Scientist: The target is a LAGLIDADG homing endonuclease domain-containing protein from Candidatus Magasanikbacteria. Our minibinder meets a face made of strands and their adjoining loops.

Target: MVSCETKKSNLELSDEFVAGVISVCGTFFHTSTARTEQFGFQIKLPSENEVLLSKIRDAIGLKNRIHLVSSAKTRYVILTVRSRSDLKSKIIPFIDDRICGHKLKSYLNWKRLLIKSSAQHTI

Starting binder: SLREIIIEARAAGEKAKTEEEAEKIFSRYNKIFFDQADPENEEDMVYESDFFQAQDDVLDDIRARQ

Computed backbone of the complex, before any changes:
Amino acid sequence: MVSCETKKSNLELSDEFVAGVISVCGTFFHTSTARTEQFGFQIKLPSENEVLLSKIRDAIGLKNRIHLVSSAKTRYVILTVRSRSDLKSKIIPFIDDRICGHKLKSYLNWKRLLIKSSAQHTI
Amino acid sequence: SLREIIIEARAAGEKAKTEEEAEKIFSRYNKIFFDQADPENEEDMVYESDFFQAQDDVLDDIRARQ
């Protein structure tokens, strides 16, 4: 018997599971111009994982829309966060002591730059 | 360019009267945009976020008119 109804309502992802997905599939991005700095966080998953990505969004406490990306042979879903408030109050507190693996170094550098930027300039 | 695609998509989406119309318009531009964008390039990731911000702005504007 398939338990489809309970899968959506009663199964919540552990924080460690979500951090594991972020540690592998998350991207912490930053660009800077003479006038502006843009920081962001993104998760891309194959489009079959839309429900998984929505549960990850909810576990972090975000309300961002999840978007479908269509390209020639690849379809994936994206969660993108670029509000500095959400990055500092939701992304960083969630992942700071949980991120591991090859993205740890890039996360720490990204966090350092984000905090430095906020201390020097208000956006 | 990626920026020009975003500008064009926003202009087209702003003509939509319903969220469903806007979604269809942005779906067409989504294909055009992501055929050009490099998913591994950080600068293109910012343009990706700009594309979806334009879509969300249009959708939010339509919803606010209710």
């Amino acid at each position: 018997m398939v338990s489809c109804e309970t899968k959506k309502s009663n199964l919540e992802l552990s924080d460690e599971f979500v951090a594991g997905v972020i540690s592998v599939c998350g991207t912490f991005f930053h660009t800077s111009t003479a006038r502006t700095e843009q920081f962001g966080f993104q998760i891309k998953l194959p489009s079959e994982n839309e429900v998984l990505l929505s549960k990850i969004r909810d576990a972090i406490g975000l309300k961002n829309r999840i978007h479908l990306v269509s390209s020639a042979k690849t379809r994936y879903v994206i969660l993108t966060v670029r509000s500095r408030s959400d990055l500092k109050s939701k992304i960083i507190p969630f992942i700071d002591d949980r991120i591991c693996g090859h993205k740890l170094k890039s996360y720490l550098n990204w966090k350092r730059l984000l905090i430095k930027s906020s201390a020097q300039h208000t956006i | 360019s990626l920026r020009e695609i975003i500008i064009e998509a926003r202009a087209a989406g702003e003509k939509a009267k319903t969220e469903e119309e806007a979604e269809k318009i942005f779906s067409r531009y989504n294909k055009i945009f992501f055929d050009q964008a490099d998913p591994e390039n950080e600068e293109d990731m910012v343009y990706e976020s700009d594309f979806f911000q334009a879509q969300d702005d249009v959708l939010d504007d339509i919803r606010a008119r209710q």

Colleague: The structures are models, and every effect on binding is predicted by scoring their interfaces, not measured. Each step edits the parent sequence, meaning the best binder so far.

Scientist: What does N30G, in the binder's second helix, do?

Colleague: Predicted binding is stronger, so Gly30 is carried forward. Asn30 hydrogen-bonds to the backbone of target Leu68 and Ser70, while glycine makes no lasting contact. Why losing those bonds helps is not evident from the contacts.

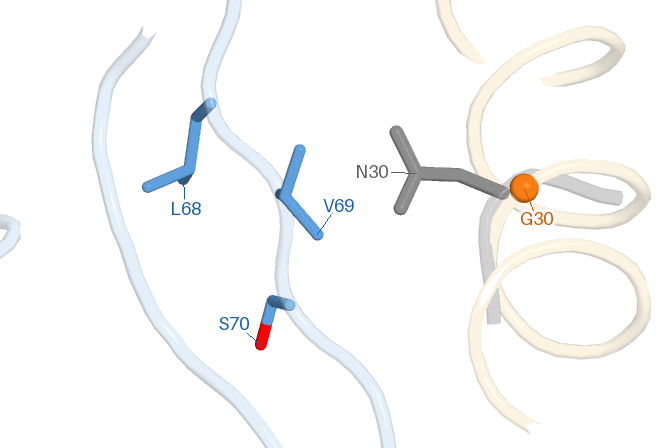
N30G beside target Leu68, Val69 and Ser70, with the old side chain gray, the new orange and the target blue. The close-ups each come from a single predicted structure, whose polar contacts are dashed; the text follows the consensus of the predictions, so the two can differ.

Scientist: And E48D with D56R, in the third helix?

Colleague: Computed binding goes down sharply, and the parent sequence stands. Binder Glu48 and Asp56 form salt bridges with target Lys44 and Arg65 respectively, but the variant has no reliable placement. Shortening one acid and reversing the other's charge could each be responsible.

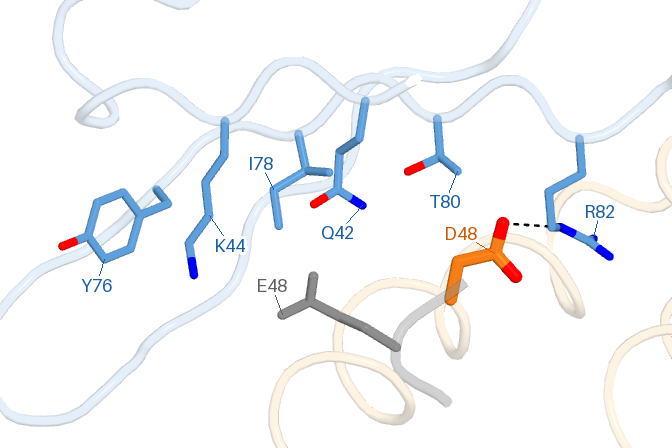
E48D near target Lys44, Tyr76 and Ile78.

Scientist: How about S49H, D50N and Q55N?

Colleague: That variant is far inferior by the score and is dropped. In the parent sequence, Ser49 touches target Phe29, Ser49 and Asp50 bond to target Arg82, and Gln55 rests on target His67. The variant's position is uncertain, so crowding by histidine or loss of the acid's charge are only possibilities.

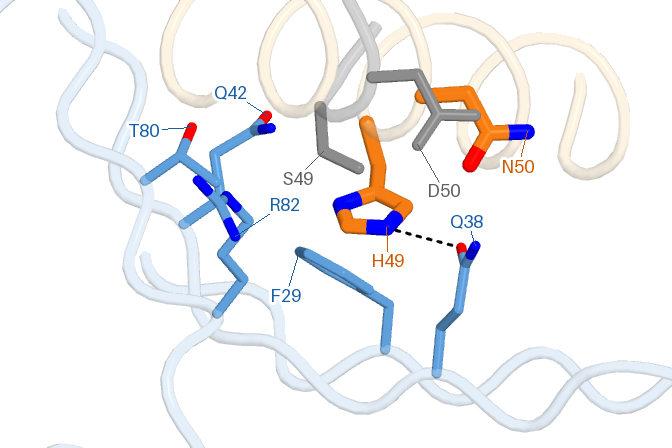
S49H and D50N near target Phe29, Gln38 and Arg82.

Scientist: What comes of K31E, F34Y and Q55K?

Colleague: Computed binding goes up, and all three stay. Binder Glu31 only grazes target Ser71, much as lysine did. Tyr34 keeps the ring contact with target Val69, and Lys55 still lies against target His67. Elsewhere, binder Pro39 gains a backbone hydrogen bond to target Lys44, and binder Glu48 meets target Ile78. No single edit can take the credit.

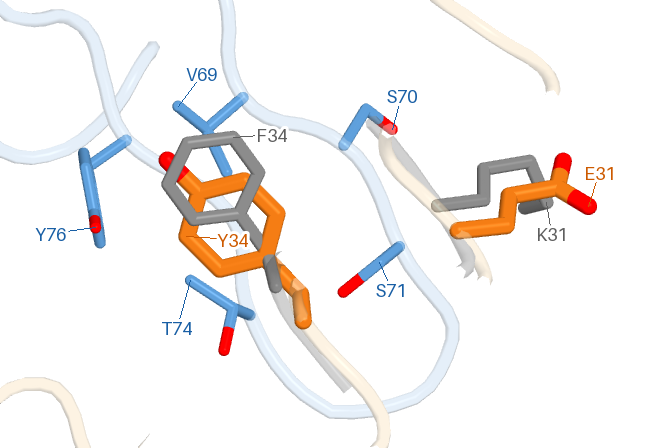
F34Y and K31E near target Val69, Ser71 and Tyr76.

Scientist: Next, E31Q, D35S and L59F?

Colleague: Predicted binding is much weaker, so none is kept. Binder Gln31 gains a hydrogen bond to the backbone of target Ser70, but Ser35 loses aspartate's backbone bond to target Lys73, and Phe59 loses leucine's packing against target Arg65. Binder Gln53 also leaves target Arg82. The losses may outweigh the gain.

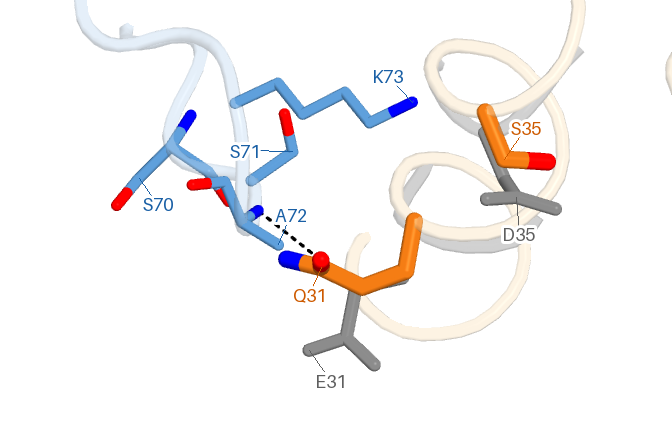
E31Q and D35S near target Ser70, Ser71 and Lys73.

Scientist: What about V46S and F52I, both in the third helix?

Colleague: The pair is superior by the score and joins the parent sequence. Binder Val46 sat against target Phe29 and Thr31, whereas serine just brushes Thr31. Binder Ile52 keeps target His67 but gives up phenylalanine's contacts with Val69 and Ile78. Binder Asp56 now packs against His67, while the recent Pro39 and Glu48 contacts go. Smaller side chains may let the helix settle differently.

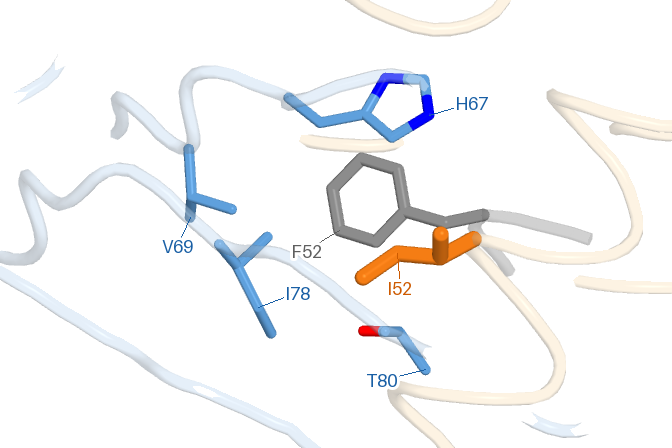
F52I near target His67, Val69 and Ile78.

Scientist: And Q53L with L59E?

Colleague: Computed binding falls steeply, and both are discarded. Binder Gln53 and Leu59 lie against target Arg82 and Arg65 respectively, and the variant cannot be placed with confidence. An acid near arginine sounds attractive, but it may sacrifice leucine's packing along the arginine's hydrocarbon stem.

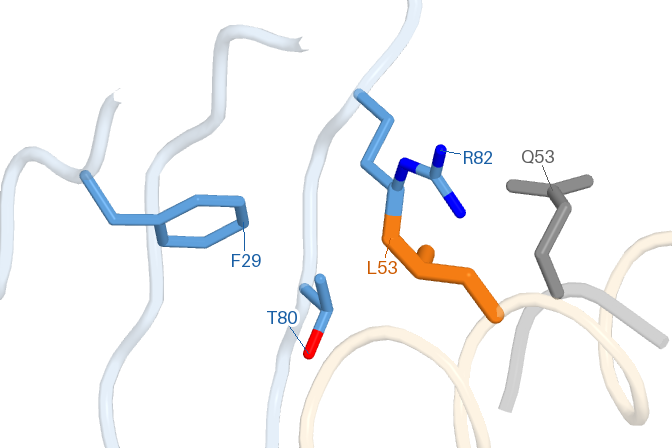
Q53L near target Phe29, Thr80 and Arg82.

Scientist: What happens with E20A, S49A and D61A?

Colleague: Predicted binding is far weaker, leaving the parent sequence unchanged. Binder positions 20 and 61 have no steady target contact before or after. Ala49 still touches target Phe29 and bonds to target Arg82 through its backbone. Losing serine's hydroxyl or two negative charges might matter, but the contacts hardly explain so large a drop.

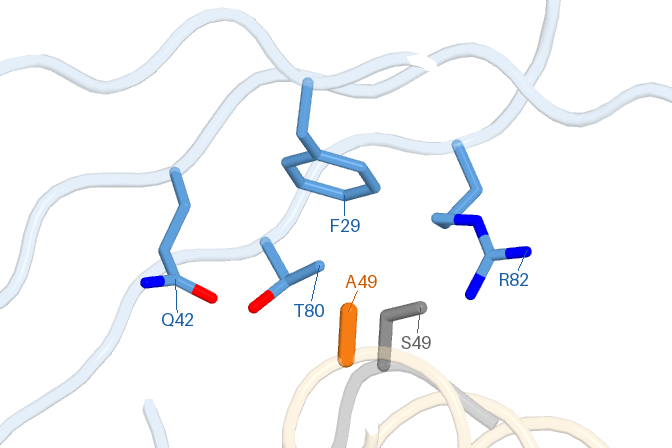
S49A near target Phe29, Gln42 and Arg82.

Scientist: How do D50I and D56N fare?

Colleague: They are greatly inferior by the score and are not retained. Binder Asp50 pairs with target Arg82, and Asp56 pairs with target Arg65 while hydrogen-bonding to His67. Neither replacement can form a salt bridge, which may be why no dependable binding arrangement emerges.

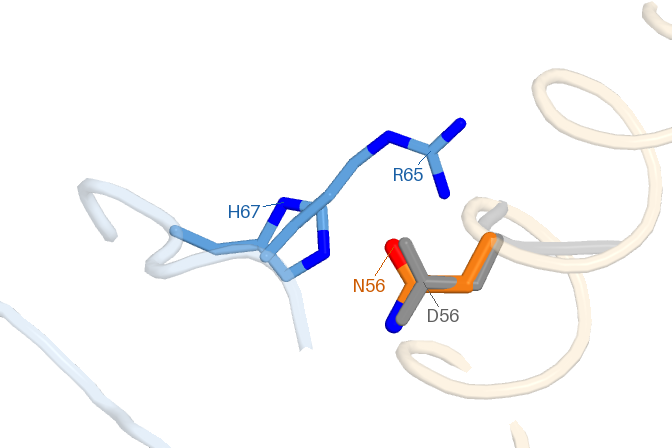
D56N near target Arg65 and His67, with the variant laid onto the earlier design's pose.

Scientist: And M45I with D50E?

Colleague: Predicted binding is stronger, and both enter the parent sequence. Binder Met45 only skimmed target Lys44 and Tyr76, while isoleucine packs against Phe29. The longer Glu50 trades the salt bridge with target Arg82 for a hydrogen bond and packing with Gln38. Binder Glu42 and Ser46 also meet Phe29, and Glu42 bonds to the backbone of target His30, though binder Glu48 loses packing on target Tyr76. Better coverage of the Phe29 ring plausibly helps.

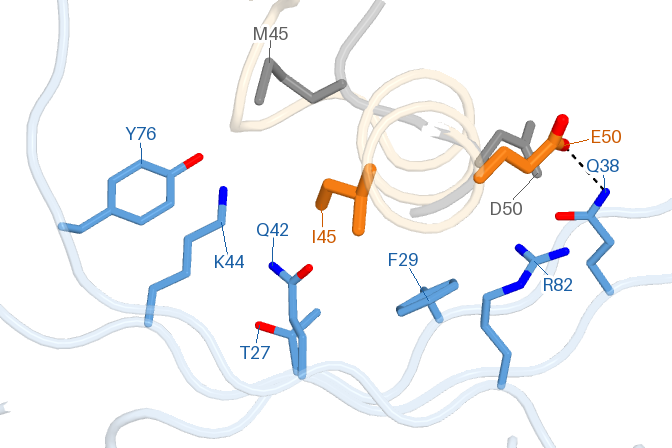
M45I and D50E near target Phe29, Gln38 and Arg82.

Scientist: What does Q53W do by itself?

Colleague: Computed binding goes down, so Gln53 stays. Glutamine rests on target Arg82, while tryptophan also covers Phe29, Gln38, Thr80 and Val81 and hydrogen-bonds to Thr80. Despite other new contacts, binder Glu42 and Ile45 leave Phe29, and the bond to target His30 disappears. The large ring seems to gain ground at its neighbors' expense.

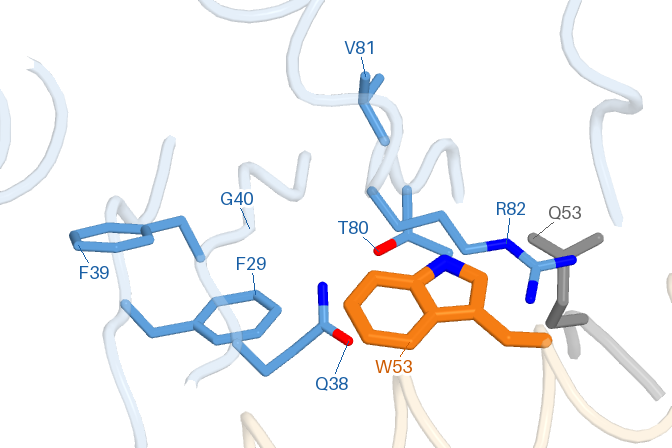
Q53W near target Phe29, Gln38, Thr80 and Arg82.

Scientist: How about I45Y and S46G?

Colleague: By the score that pair is far inferior, and it is set aside. Binder Tyr45 reaches target Thr27 as well as Phe29. However, Ser46 in this parent sequence hydrogen-bonds to target Thr31 and Gln38, which glycine merely grazes. Binder Glu42 again loses its contacts. Glycine may also loosen the helix, though tyrosine's bulk could share the blame.

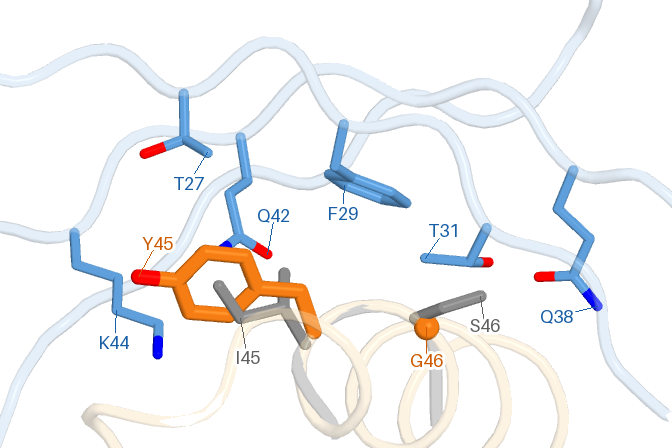
S46G and I45Y near target Thr27, Phe29, Thr31 and Gln38.

Scientist: And Y34H with K55R?

Colleague: Predicted binding is much weaker, so neither carries forward. Binder His34 keeps target Val69 and gains a hydrogen bond to Tyr76, but loses Thr74. Binder Arg55 adds a hydrogen bond to target His67. Meanwhile, binder Glu31 and Asp35 lose contacts with the target's Ser71, Ala72 and Lys73. Releasing that loop may cost more than the new bonds return.

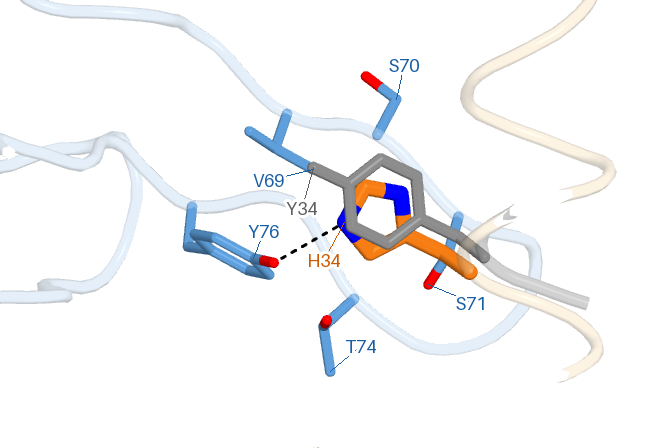
Y34H near target Val69, Thr74 and Tyr76.

Scientist: What about E43N?

Colleague: Computed binding is essentially unchanged, and the parent sequence keeps Glu43. Either side chain only brushes target Thr31, so this charge appears to contribute little.

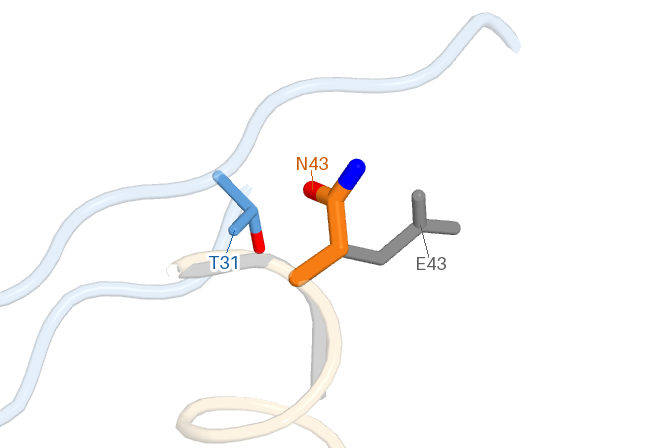
E43N beside target Thr31.

Scientist: And S46Q?

Colleague: It is inferior by the score, so serine remains. Binder Gln46 still touches target Phe29 and Thr31 and bonds to Gln38, but loses the hydrogen bond to Thr31. Binder Glu42 leaves Phe29, Glu50 loses its bond to Gln38, and Ile52 leaves target His67. The longer side chain probably disturbs a close fit.

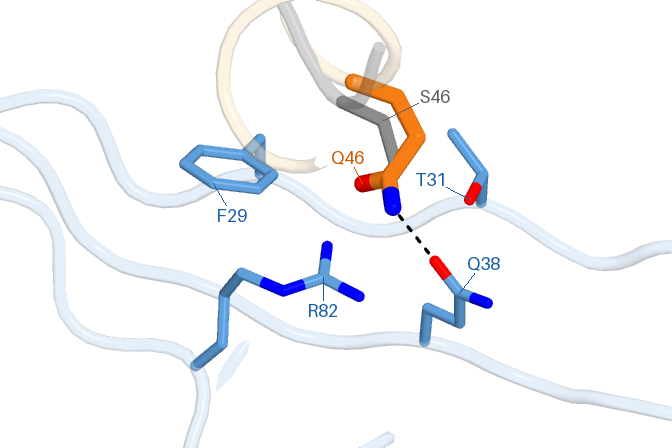
S46Q near target Phe29, Thr31 and Gln38.

Scientist: What does E48N do?

Colleague: Predicted binding is weaker, and the edit is dropped. Binder Glu48 makes a salt bridge with target Lys44 and a hydrogen bond with Tyr76. The shorter, neutral asparagine makes neither, suggesting that charge, reach or both matter here.

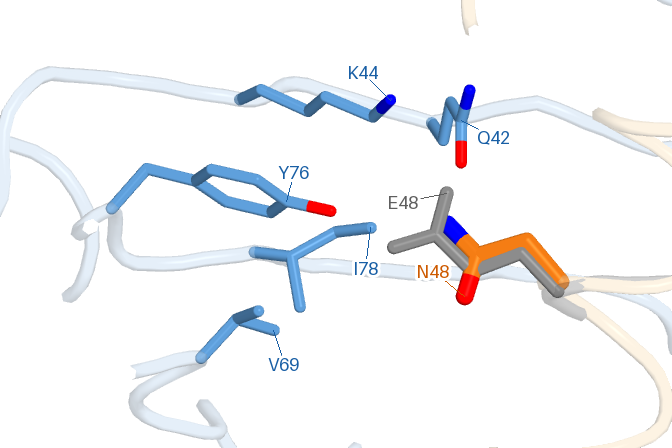
E48N near target Lys44, Tyr76 and Ile78.

Scientist: How about E31I and S46F?

Colleague: Computed binding goes down a long way, and the parent sequence stands. Binder Glu31 had touched target Ser71 and bonded to the Ala72 backbone. Now the binder sits differently, with Ile31 skimming target Ser32, Thr33 and Ala34, and Phe46 lying on target Val69, Ser71 and Tyr76. The ring may not fit serine's space, and neither new side chain can hydrogen-bond.

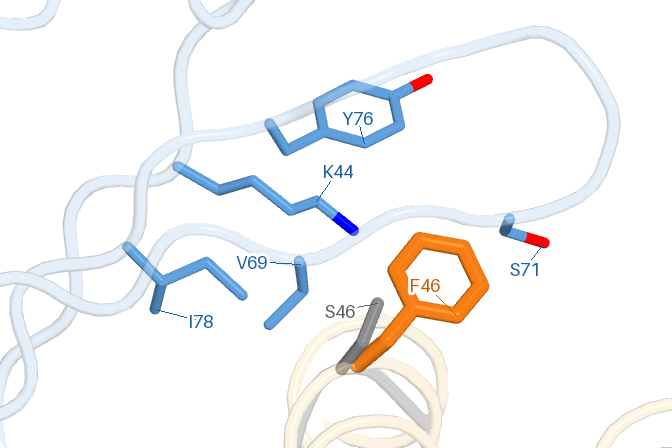
S46F near target Val69, Ser71 and Tyr76, with the old binder laid onto the new pose.

Scientist: And E42W?

Colleague: Predicted binding is weaker, so Glu42 stays. Glutamate touches target Phe29 and bonds to the His30 backbone. Tryptophan spreads across target Thr27, Phe28 and Phe29 but loses that bond, which the extra packing apparently cannot replace.

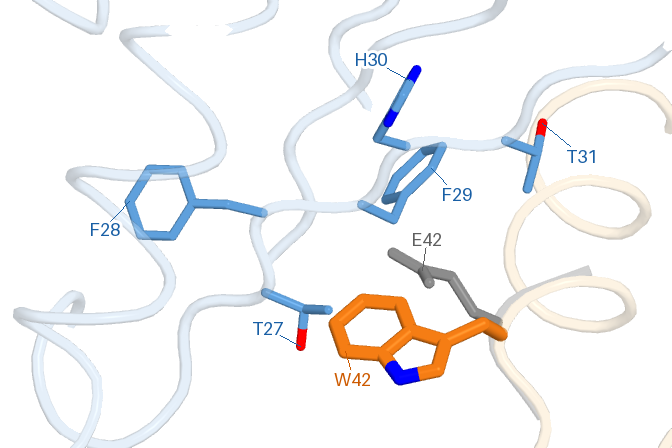
E42W near target Thr27, Phe28, Phe29 and His30.

Scientist: Which design is best overall?

Colleague: The one carrying N30G, K31E, F34Y, M45I, V46S, D50E, F52I and Q55K. It is far superior to the start by the score, with a confidently modelled interface.

Final binder: SLREIIIEARAAGEKAKTEEEAEKIFSRYGEIFYDQADPENEEDISYESEFIQAKDDVLDDIRARQ

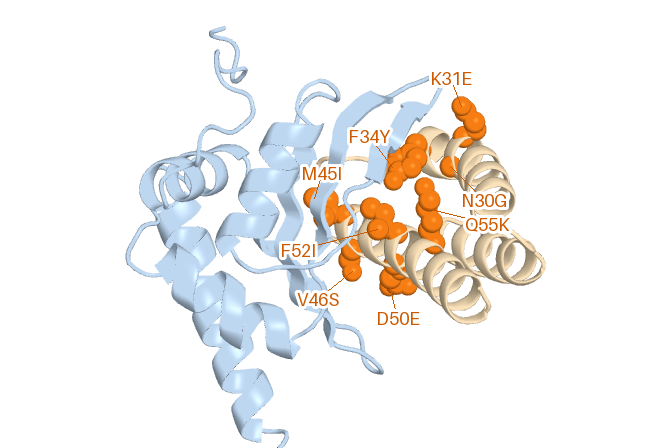
The final complex, with the target pale blue, the binder pale orange and side chains that differ from the start as orange spheres.

Scientist: So what does this target want from a binder?

Colleague: The predictions favor a third helix with well-placed acids: Glu48 for target Lys44 and Tyr76, Asp56 and Asp60 for Arg65, and Glu42 and Glu50 for hydrogen bonds to the His30 backbone and Gln38. Around target Phe29 and Arg82, they favor hydrophobic Ile45, small polar Ser46 and Ser49, and Gln53. Binder Ile52 and Lys55 cover target His67, and Leu59 lies along Arg65. In the second helix, Tyr34 covers target Val69 while Glu31 and Asp35 hold the nearby loop.

Many of these preferences come from combined edits and remain tentative. The single edits argue against tryptophan at binder positions 42 and 53, a longer side chain at 46, and a short neutral one at 48. Above all, the predictions favor preserving the polar network over adding bulk that disrupts it.